# Mutational analysis of a minibinder against a Clostridium NAD(P)-binding domain

The target is an NAD(P)-binding domain-containing protein from Clostridium.

Target sequence: MKIAILGANGNVGSVLVEEALSRGYEVLALVRDKSNYNAKVGVEVKEVDALNKDTLVNGFKDIKIAVSAFGPKAGSENDLVVVTRNLIDAAKEAKVDRFLAIGGAGSLFVSEDVTLANSGLLPEEWLPVVNAHVEVLNVIKNETDLNWTVLRPSSFFESGERTGKFKIGTDYLLVDSEGKSHISFQDYAVALFDEIDKGEFIKKAFTVGY

Starting minibinder: SKLQELVEELREAVKEDSPESKERVAELLEEIKEERKKTDDDEFRQQVFQEIVELSQQNPSVKEEFKKAFAEIFGNNN

Predicted structure:
């Protein structure tokens, strides 16, 4: 079974590719510039421009499961919203069965009526990308004709170990015994592919953390 | 419990707008961080985290003490 992964050459996207291969999926890597991408066995590569919807429609041809690990460049965080709208439209046109996106932690509640993004607790220089991810979820959650899922990581999200041991949540930011909100890229990928296999959060967002 | 006592002390400390209360808030947040490590009840830890967030919203004059305490929680660029 082949899964399309947009942003397969990025820090998270490359980990998603490894997890997909380890589970026996074939991968279609959708990248901006394939001359800079070294495909492994089991990985086919196509060039797409995520800001150009027609390239995404072509990239999703014959794809049943699509994952977006698109990351906007600093100063162009609004591209995340534009790309998300293009991905939704392209996924519907190509008749993709499942669409999964990497979310951001900003829309998670940190208390009953306070989201992380609205808490006043984040540095202001982080707010452009944080708010872009909040808007992405707002756009996606209104979609009724696509089986979407958004997995929001914990606040501290970086390369680490693949342990298979983590907590799943829905609406609230998860924190560990030391008060840190974190998850490795590797365990995030485990949680994402577990959801691809189980289908427990169709048309829903969820989160993962230690 | 000791953790519940610390949270109640924090609740009282955030009611005031003095240099002494700012220093006390910073001390209590550090003590709470260390005391949380001794608890193995995840639901209780999450409840305490949420209560501390609620307290951080109540008094603007101590907001910076909370931001400093939460900097270690939220990482570089979540």
């Amino acid at each position: 079974m082949k899964i399309a992964i947009l942003g397969a050459n990025g820090n998270v996207g490359s980990v998603l590719v490894e997890e997909a291969l380890s589970r026996g999926y074939e991968v279609l890597a959708l990248v901006r510039d394939k001359s800079n991408y070294n495909a492994k066995v089991g990985v086919e590569v196509k060039e797409v421009d995520a800001l150009n919807k027609d390239t995404l429609v072509n990239g999703f041809k014959d794809i049943k499961i699509a994952v977006s690990a698109f990351g906007p460049k600093a100063g162009s965080e609004n591209d995340l919203v534009v790309v998300t709208r293009n991905l939704i439209d392209a996924a519907k046109e190509a008749k993709v069965d499942r669409f999964l996106a990497i979310g951001g932690a900003g829309s998670l509640f940190v208390s009953e009526d306070v989201t992380l993004a609205n808490s006043g607790l984040l540095p202001e220089e982080w707010l452009p990308v944080v708010n872009a991810h909040v808007e992405v979820l707002n756009v996606i959650k209104n979609e009724t004709d696509l089986n979407w899922t958004v997995l929001r990581p914990s606040s501290f999200f970086e390369s680490g170990e693949r342990t298979g041991k983590f907590k799943i949540g829905t609406d609230y930011l998860l924190v560990d015994s030391e008060g840190k909100s974190h998850i490795s890229f590797q365990d995030y990928a485990v949680a994402l592919f577990d959801e691809i296999d189980k289908g427990e959060f169709i048309k829903k967002a969820f989160t993962v953390g230690y | 419990s000791k953790l519940q006592e610390l949270v109640e002390e924090l609740r009282e400390a955030v009611k005031e707008d003095s240099p002494e209360s700012k220093e006390r808030v910073a001390e209590l947040l550090e003590e709470i961080k260390e005391e949380r490590k001794k608890t193995d009840d995840d639901e209780f830890r999450q409840q305490v985290f949420q209560e501390i967030v609620e307290l951080s919203q109540q008094n603007p004059s101590v907001k910076e003490e909370f931001k400093k305490a939460f900097a270690e929680i939220f990482g570089n660029n979540n």

None of these binders has been made or assayed, and all structures and binding effects are computed predictions.

## 1. Q57R and N78R

Binder Gln57, in helix 3, touches target Val114 and hydrogen-bonds to the backbone of target Ser119, while the binder's terminal Asn78 has no lasting partner. Predicted affinity decreases. Arg57 keeps the Val114 contact but loses the hydrogen bond, the likely cost, and Arg78 remains free.

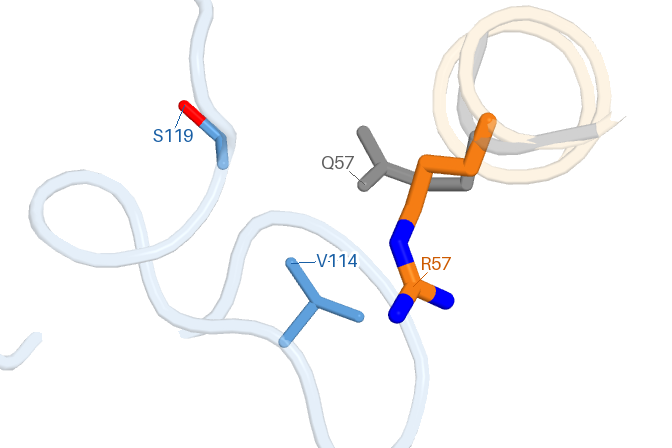
Q57R beside target Val114 and Ser119, with the old side chain gray, the new one orange and target residues blue. The close-ups each come from a single predicted structure, whose polar contacts are dashed; some don't hold up in repeat predictions, and the text doesn't count them.

## 2. D42Y and Q50N

In binder helix 3, Asp42 grazes target Lys167 and Gln50 rests against target Ser111 and Tyr172. The variant underperforms in silico. Tyr42 meets Lys167, but Asn50, one methylene shorter than glutamine, hardly reaches its partners, which may explain the decline.

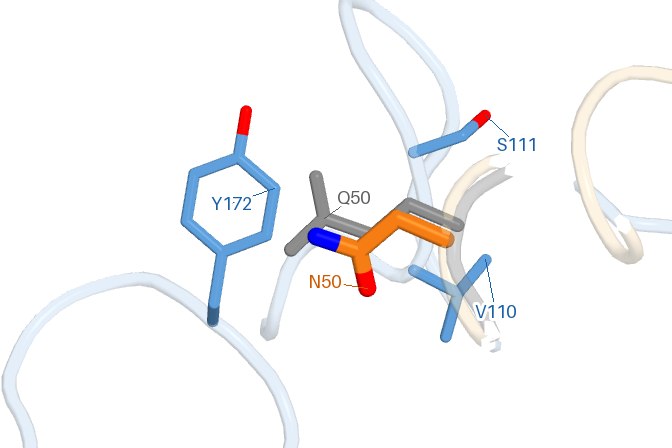
Q50N with target Val110, Ser111 and Tyr172.

## 3. D42E, I73N and N78Q

Alongside Asp42 and Asn78, this round changes binder Ile73 in helix 4, which touches target Gly179 and shares a backbone hydrogen bond with target Ser181. Predicted affinity falls. Glu42 forms a salt bridge with target Lys167, Asn73 bonds to the Gly179 backbone, and Gln78 reaches target Phe156. However, the Ser181 bond disappears and binder Phe70 leaves target Leu121, losses that may outweigh the gains.

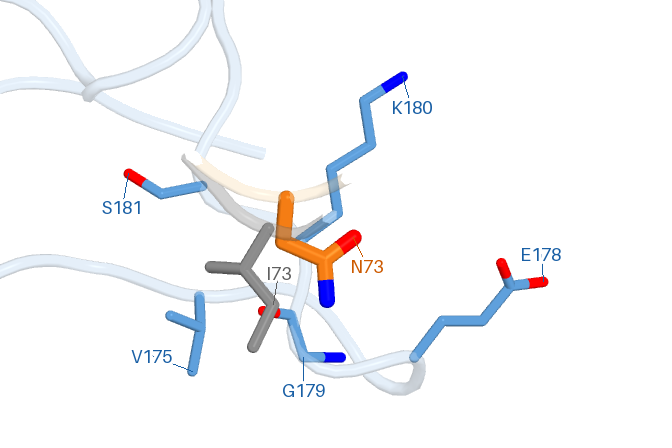
I73N near target Gly179, Lys180 and Ser181.

## 4. R36Q and N78F

Binder Arg36, in helix 2, skims the target loop from Val175 to Gly179, and Asn78 is unengaged. Predicted affinity is essentially unchanged, so the parent sequence stays. Phe78 lies against target Trp126 while Gln36 only brushes target Ser177; the effects may be small or may cancel.

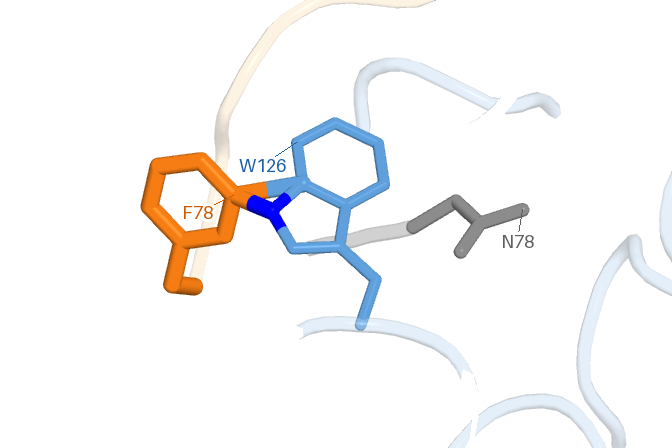
N78F and target Trp126, with the old binder superposed on the new pose.

## 5. K37I, Q46M and F70Y

Binder Lys37 lightly touches target Ser177 and Glu178, Gln46 hydrogen-bonds to the target Val175 backbone, and Phe70 sits against target Leu121. This combination underperforms in silico. Met46 trades the bond for nonpolar contact, and both Tyr70 and binder Phe74 lose Leu121. The added hydroxyl at position 70 may suit that hydrophobic patch poorly.

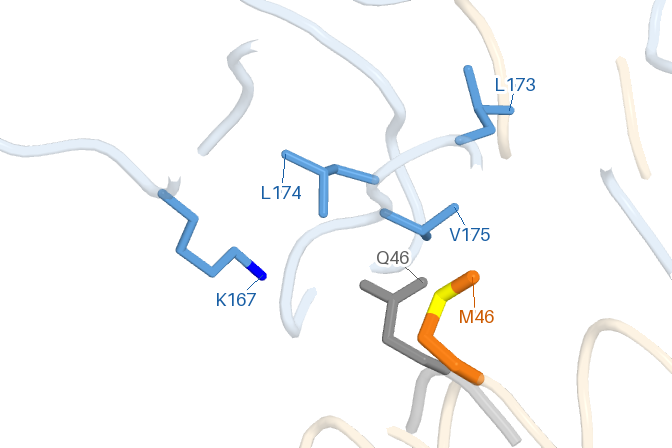
Q46M with target Lys167, Leu173, Leu174 and Val175.

## 6. R36M and K67S

Binder Arg36 has only marginal contacts, whereas Lys67 in helix 4 lies along target Leu121. Predicted affinity decreases sharply, and the complex cannot be modelled reliably. Serine lacks the length to cover Leu121, a possible cause that cannot be separated from R36M.

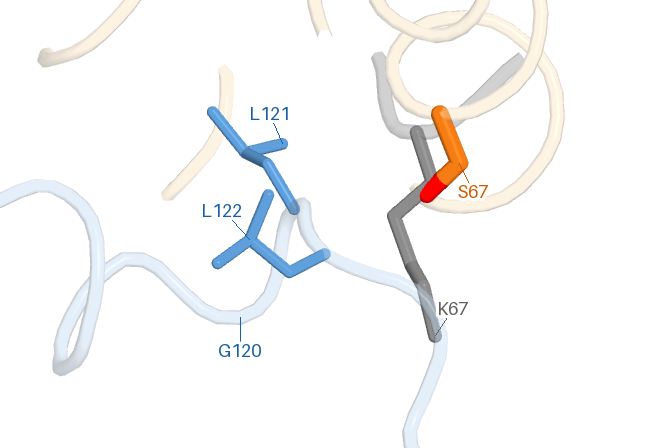
K67S near target Gly120, Leu121 and Leu122.

## 7. V53W, K67M and N77F

Binder Val53 nestles against target Val110 and Ser111, Lys67 covers target Leu121, and Asn77 grazes target Trp126. The variant underperforms severely in silico. No dependable binding geometry emerges. Tryptophan may be too large for the valine's site, although the other mutations could contribute.

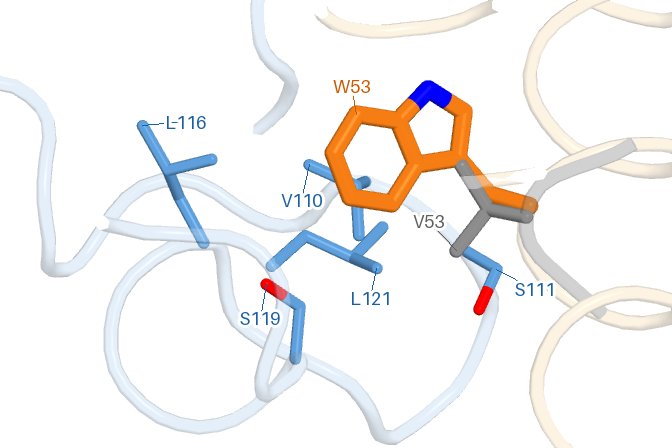
V53W among target Val110, Ser111, Leu116, Ser119 and Leu121.

## 8. R36Y, F74W and N76L

Besides the loosely engaged Arg36, this round replaces binder Phe74, which contacts target Leu116, Leu121, Leu122, Ser155 and Leu173, and binder Asn76, which skims target Trp126 and Phe156. Predicted affinity increases, and the variant becomes the parent sequence.

Tyr36 lies across target Ser177, Glu178 and Gly179. Trp74 leaves the leucine cluster for Gly179, while Leu76 takes up Leu116 and binder Ile73 releases target Gly179 and Ser181. Flat rings plausibly suit the exposed backbone around a glycine, and Leu76 restores some hydrophobic cover, but no single mutation can be credited.

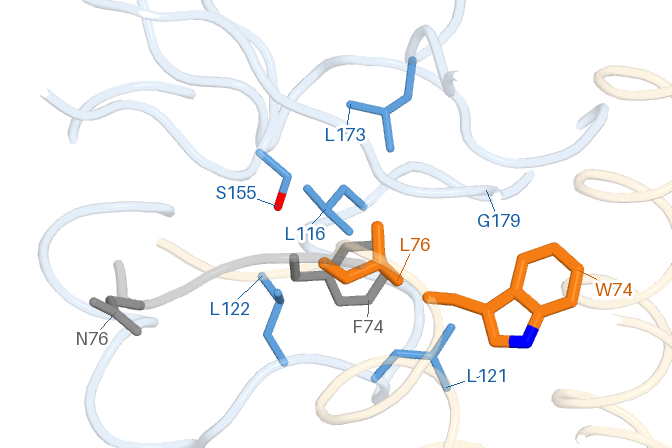
F74W and N76L with target Leu116, Leu121, Leu122 and Gly179, the old binder superposed on the new pose.

## 9. Q50H and E51Q

Binder Gln50 contacts target Ser111 and Tyr172; its neighbor Glu51 has no regular partner. The variant outperforms the parent sequence in silico and replaces it. His50 adds target Val110, suggesting that its ring fills the site better, although binder Phe49 and Asn77 lose target Leu173 and Phe156, respectively. Gln51 makes no lasting contact, but removing a charge could also matter.

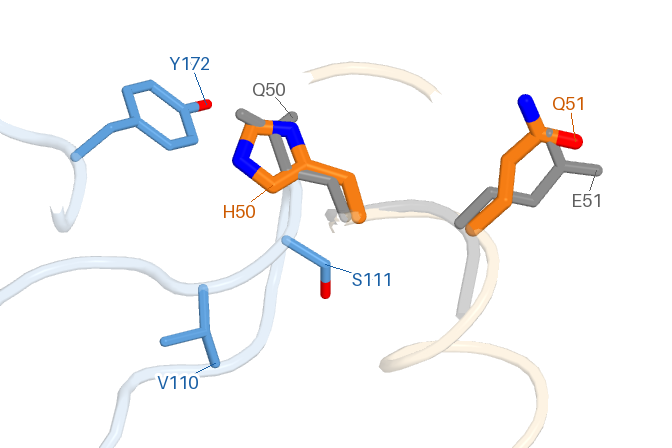
Q50H and E51Q with target Val110, Ser111 and Tyr172.

## 10. E54R and N77A

Binder Glu54 touches target Ser111, and Asn77 in the tail now rests on target Pro123 and Trp126. Predicted affinity decreases. Arg54 largely withdraws from Ser111, and the small Ala77 retains only Pro123. Either loss could be responsible.

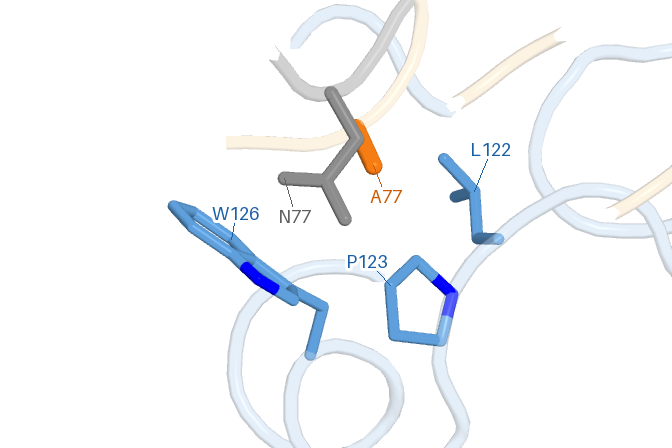
N77A near target Leu122, Pro123 and Trp126.

## 11. Y36R, S56V and K63L

Binder Tyr36 covers target Ser177 to Gly179, Ser56 grazes target Leu121, and Lys63 touches target Gly120 while hydrogen-bonding to the target Ser119 backbone. A large drop in predicted affinity follows. Arg36 bonds to the target Asp176 backbone, but Val56 finds no partner and Leu63 cannot donate a side-chain hydrogen bond. The binder shifts, separating its Phe49, Val53 and Phe70 from target Val110, Ser111 and Leu121, respectively. Tyr36 and Lys63 may help hold it in register.

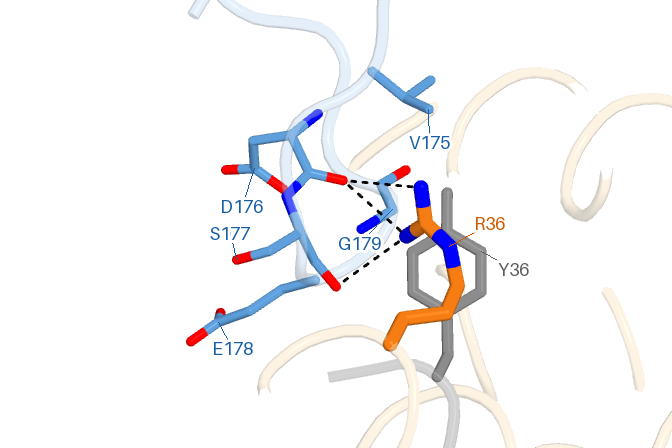
Y36R along the target loop from Val175 to Gly179.

## 12. S56I and N78E

Binder Ser56 and Asn78 make only glancing contact with target Leu121 and Phe156, respectively. The pair underperforms markedly in silico, leaving the binder's placement uncertain. Such light contacts do not explain this, although a branched side chain at position 56, also present in round 11, may crowd the interface.

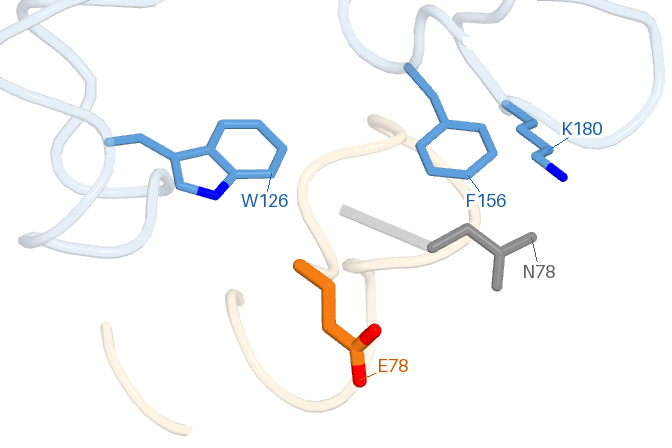
N78E with target Trp126, Phe156 and Lys180, the variant superposed on the earlier pose.

## 13. K37I and Q46E

Binder Lys37 now leans on target Glu178, and Gln46 bonds to the target Val175 backbone. Predicted affinity holds about level, and the parent sequence is retained. Ile37 preserves the Glu178 contact, whereas Glu46 disengages. The lysine's charge and the glutamine's bond both appear dispensable, pointing tentatively to F70Y as the cost in round 5.

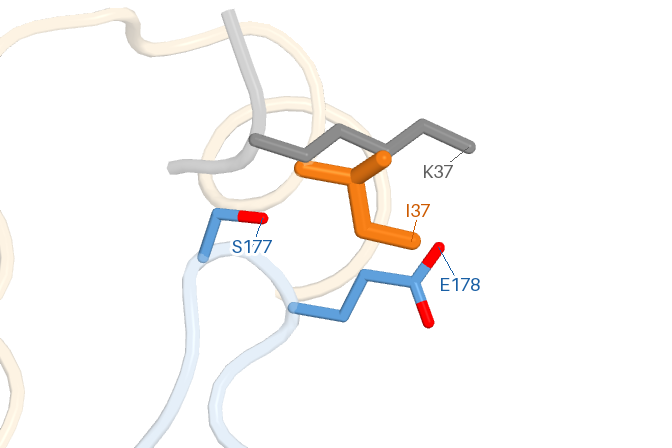
K37I beside target Ser177 and Glu178.

## 14. F49Y, Q57R and N77P

Binder Phe49 contacts target Val110 and Val175, Gln57 bonds to target Ser119, and Asn77 touches target Pro123 and Trp126. Predicted affinity declines. Tyr49 keeps both valines, Pro77 keeps only Trp126, and binder Glu54 gains a hydrogen bond to target Ser111. As in round 1, Arg57 loses the Ser119 bond, making it the likeliest cause.

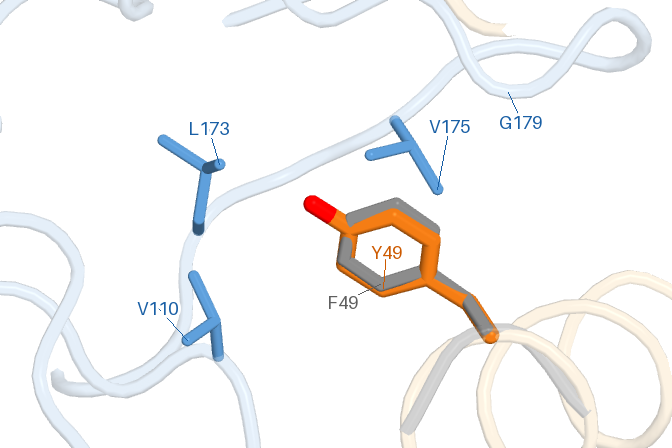
F49Y with target Val110, Leu173, Val175 and Gly179.

## 15. V53H, N77D and N78H

Binder Val53 fits against target Val110, Ser111 and Val114, while the tail's Asn77 and Asn78 lie by target Trp126 and Phe156. The variant underperforms by a wide margin in silico, with no trustworthy model of the complex. Together with round 7, this suggests that position 53 lacks room for a ring, although both rounds also alter Asn77.

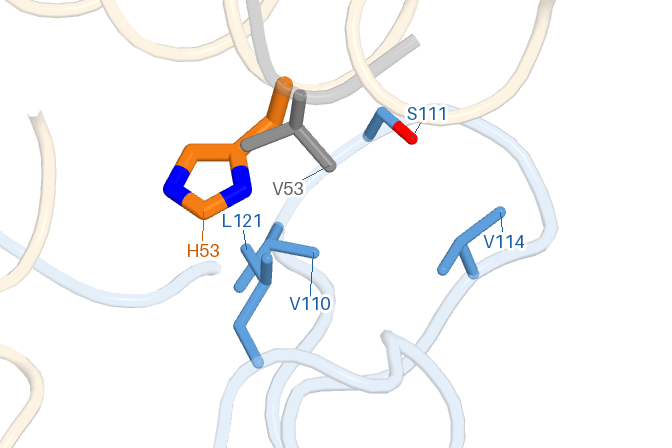
V53H among target Val110, Ser111, Val114 and Leu121.

## 16. R45F, F49D and N78H

Binder Arg45 touches target Ser177, Phe49 covers target Val110 and Val175, and Asn78 skims target Phe156. Predicted affinity decreases steeply. Phe45 keeps Ser177 and His78 settles on Phe156, but Asp49 scarcely reaches the valines. Binder Tyr36, Gln57 and Lys63 also lose contacts, despite new hydrogen bonds elsewhere. Placing a short, charged residue on a hydrophobic patch is probably the main penalty.

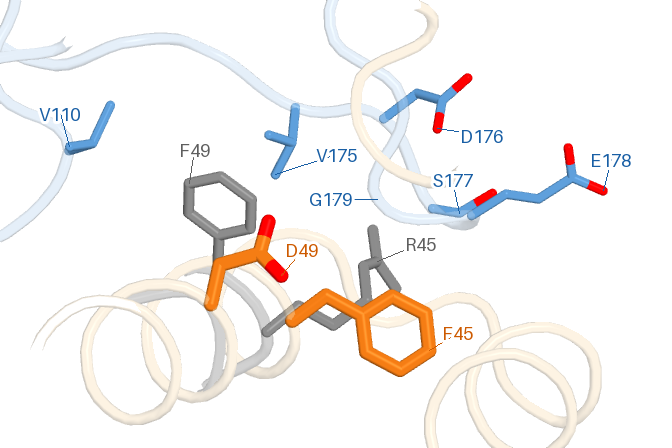
R45F and F49D with target Val110, Val175 and Ser177.

## 17. T39S, D42E and E54D

Binder Thr39 lies in a loop without a steady partner, Asp42 grazes target Lys167, and Glu54 touches target Ser111. The variant outperforms the parent sequence in silico and is carried forward. Ser39 stays free, the longer Glu42 forms a salt bridge with Lys167, and the shorter Asp54 hydrogen-bonds to Ser111. Both acids seem better matched in reach, although neither is isolated, and the same bridge did not rescue round 3.

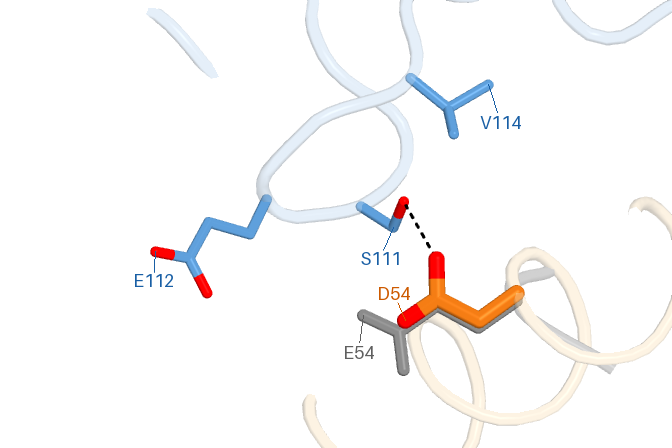
E54D near target Ser111, Glu112 and Val114.

## What the predictions favor

The best design combines the mutations of rounds 8, 9 and 17. It far outperforms the starting binder in silico, and its interface is modelled with confidence.

Final minibinder: SKLQELVEELREAVKEDSPESKERVAELLEEIKEEYKKSDDEEFRQQVFHQIVDLSQQNPSVKEEFKKAFAEIWGLNN

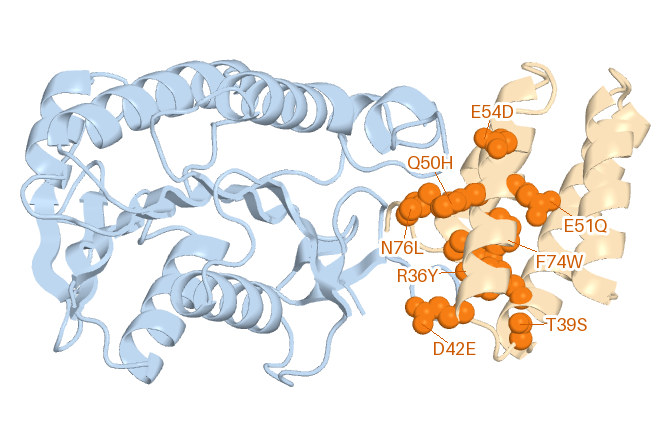
The final complex, with the target pale blue, the binder pale orange and side chains that differ from the start as orange spheres.

Because mutations came in groups, individual preferences remain inferences. The predictions favor a hydrophobic center: binder Phe49 against target Val110 and Val175, a compact Val53 beside it, and His50 reaching target Tyr172. Target Leu121 is best covered by binder Phe70 and the long Lys67, and target Leu116 by binder Leu76. Aromatic rings at binder positions 36 and 74 suit the target loop around Gly179, while binder Asn77 rests on target Trp126.

At the edges, the favored polar residues have the appropriate reach: binder Gln57 and Lys63 for the target Ser119 backbone, Asp54 for target Ser111, and Glu42 for target Lys167.

In the binder, the predictions argue against rings at 53, charge at 49, branching at 56, shorter residues at 50 or 67, tyrosine at 70, and replacements at 57 or 63 that give up the bonds to target Ser119.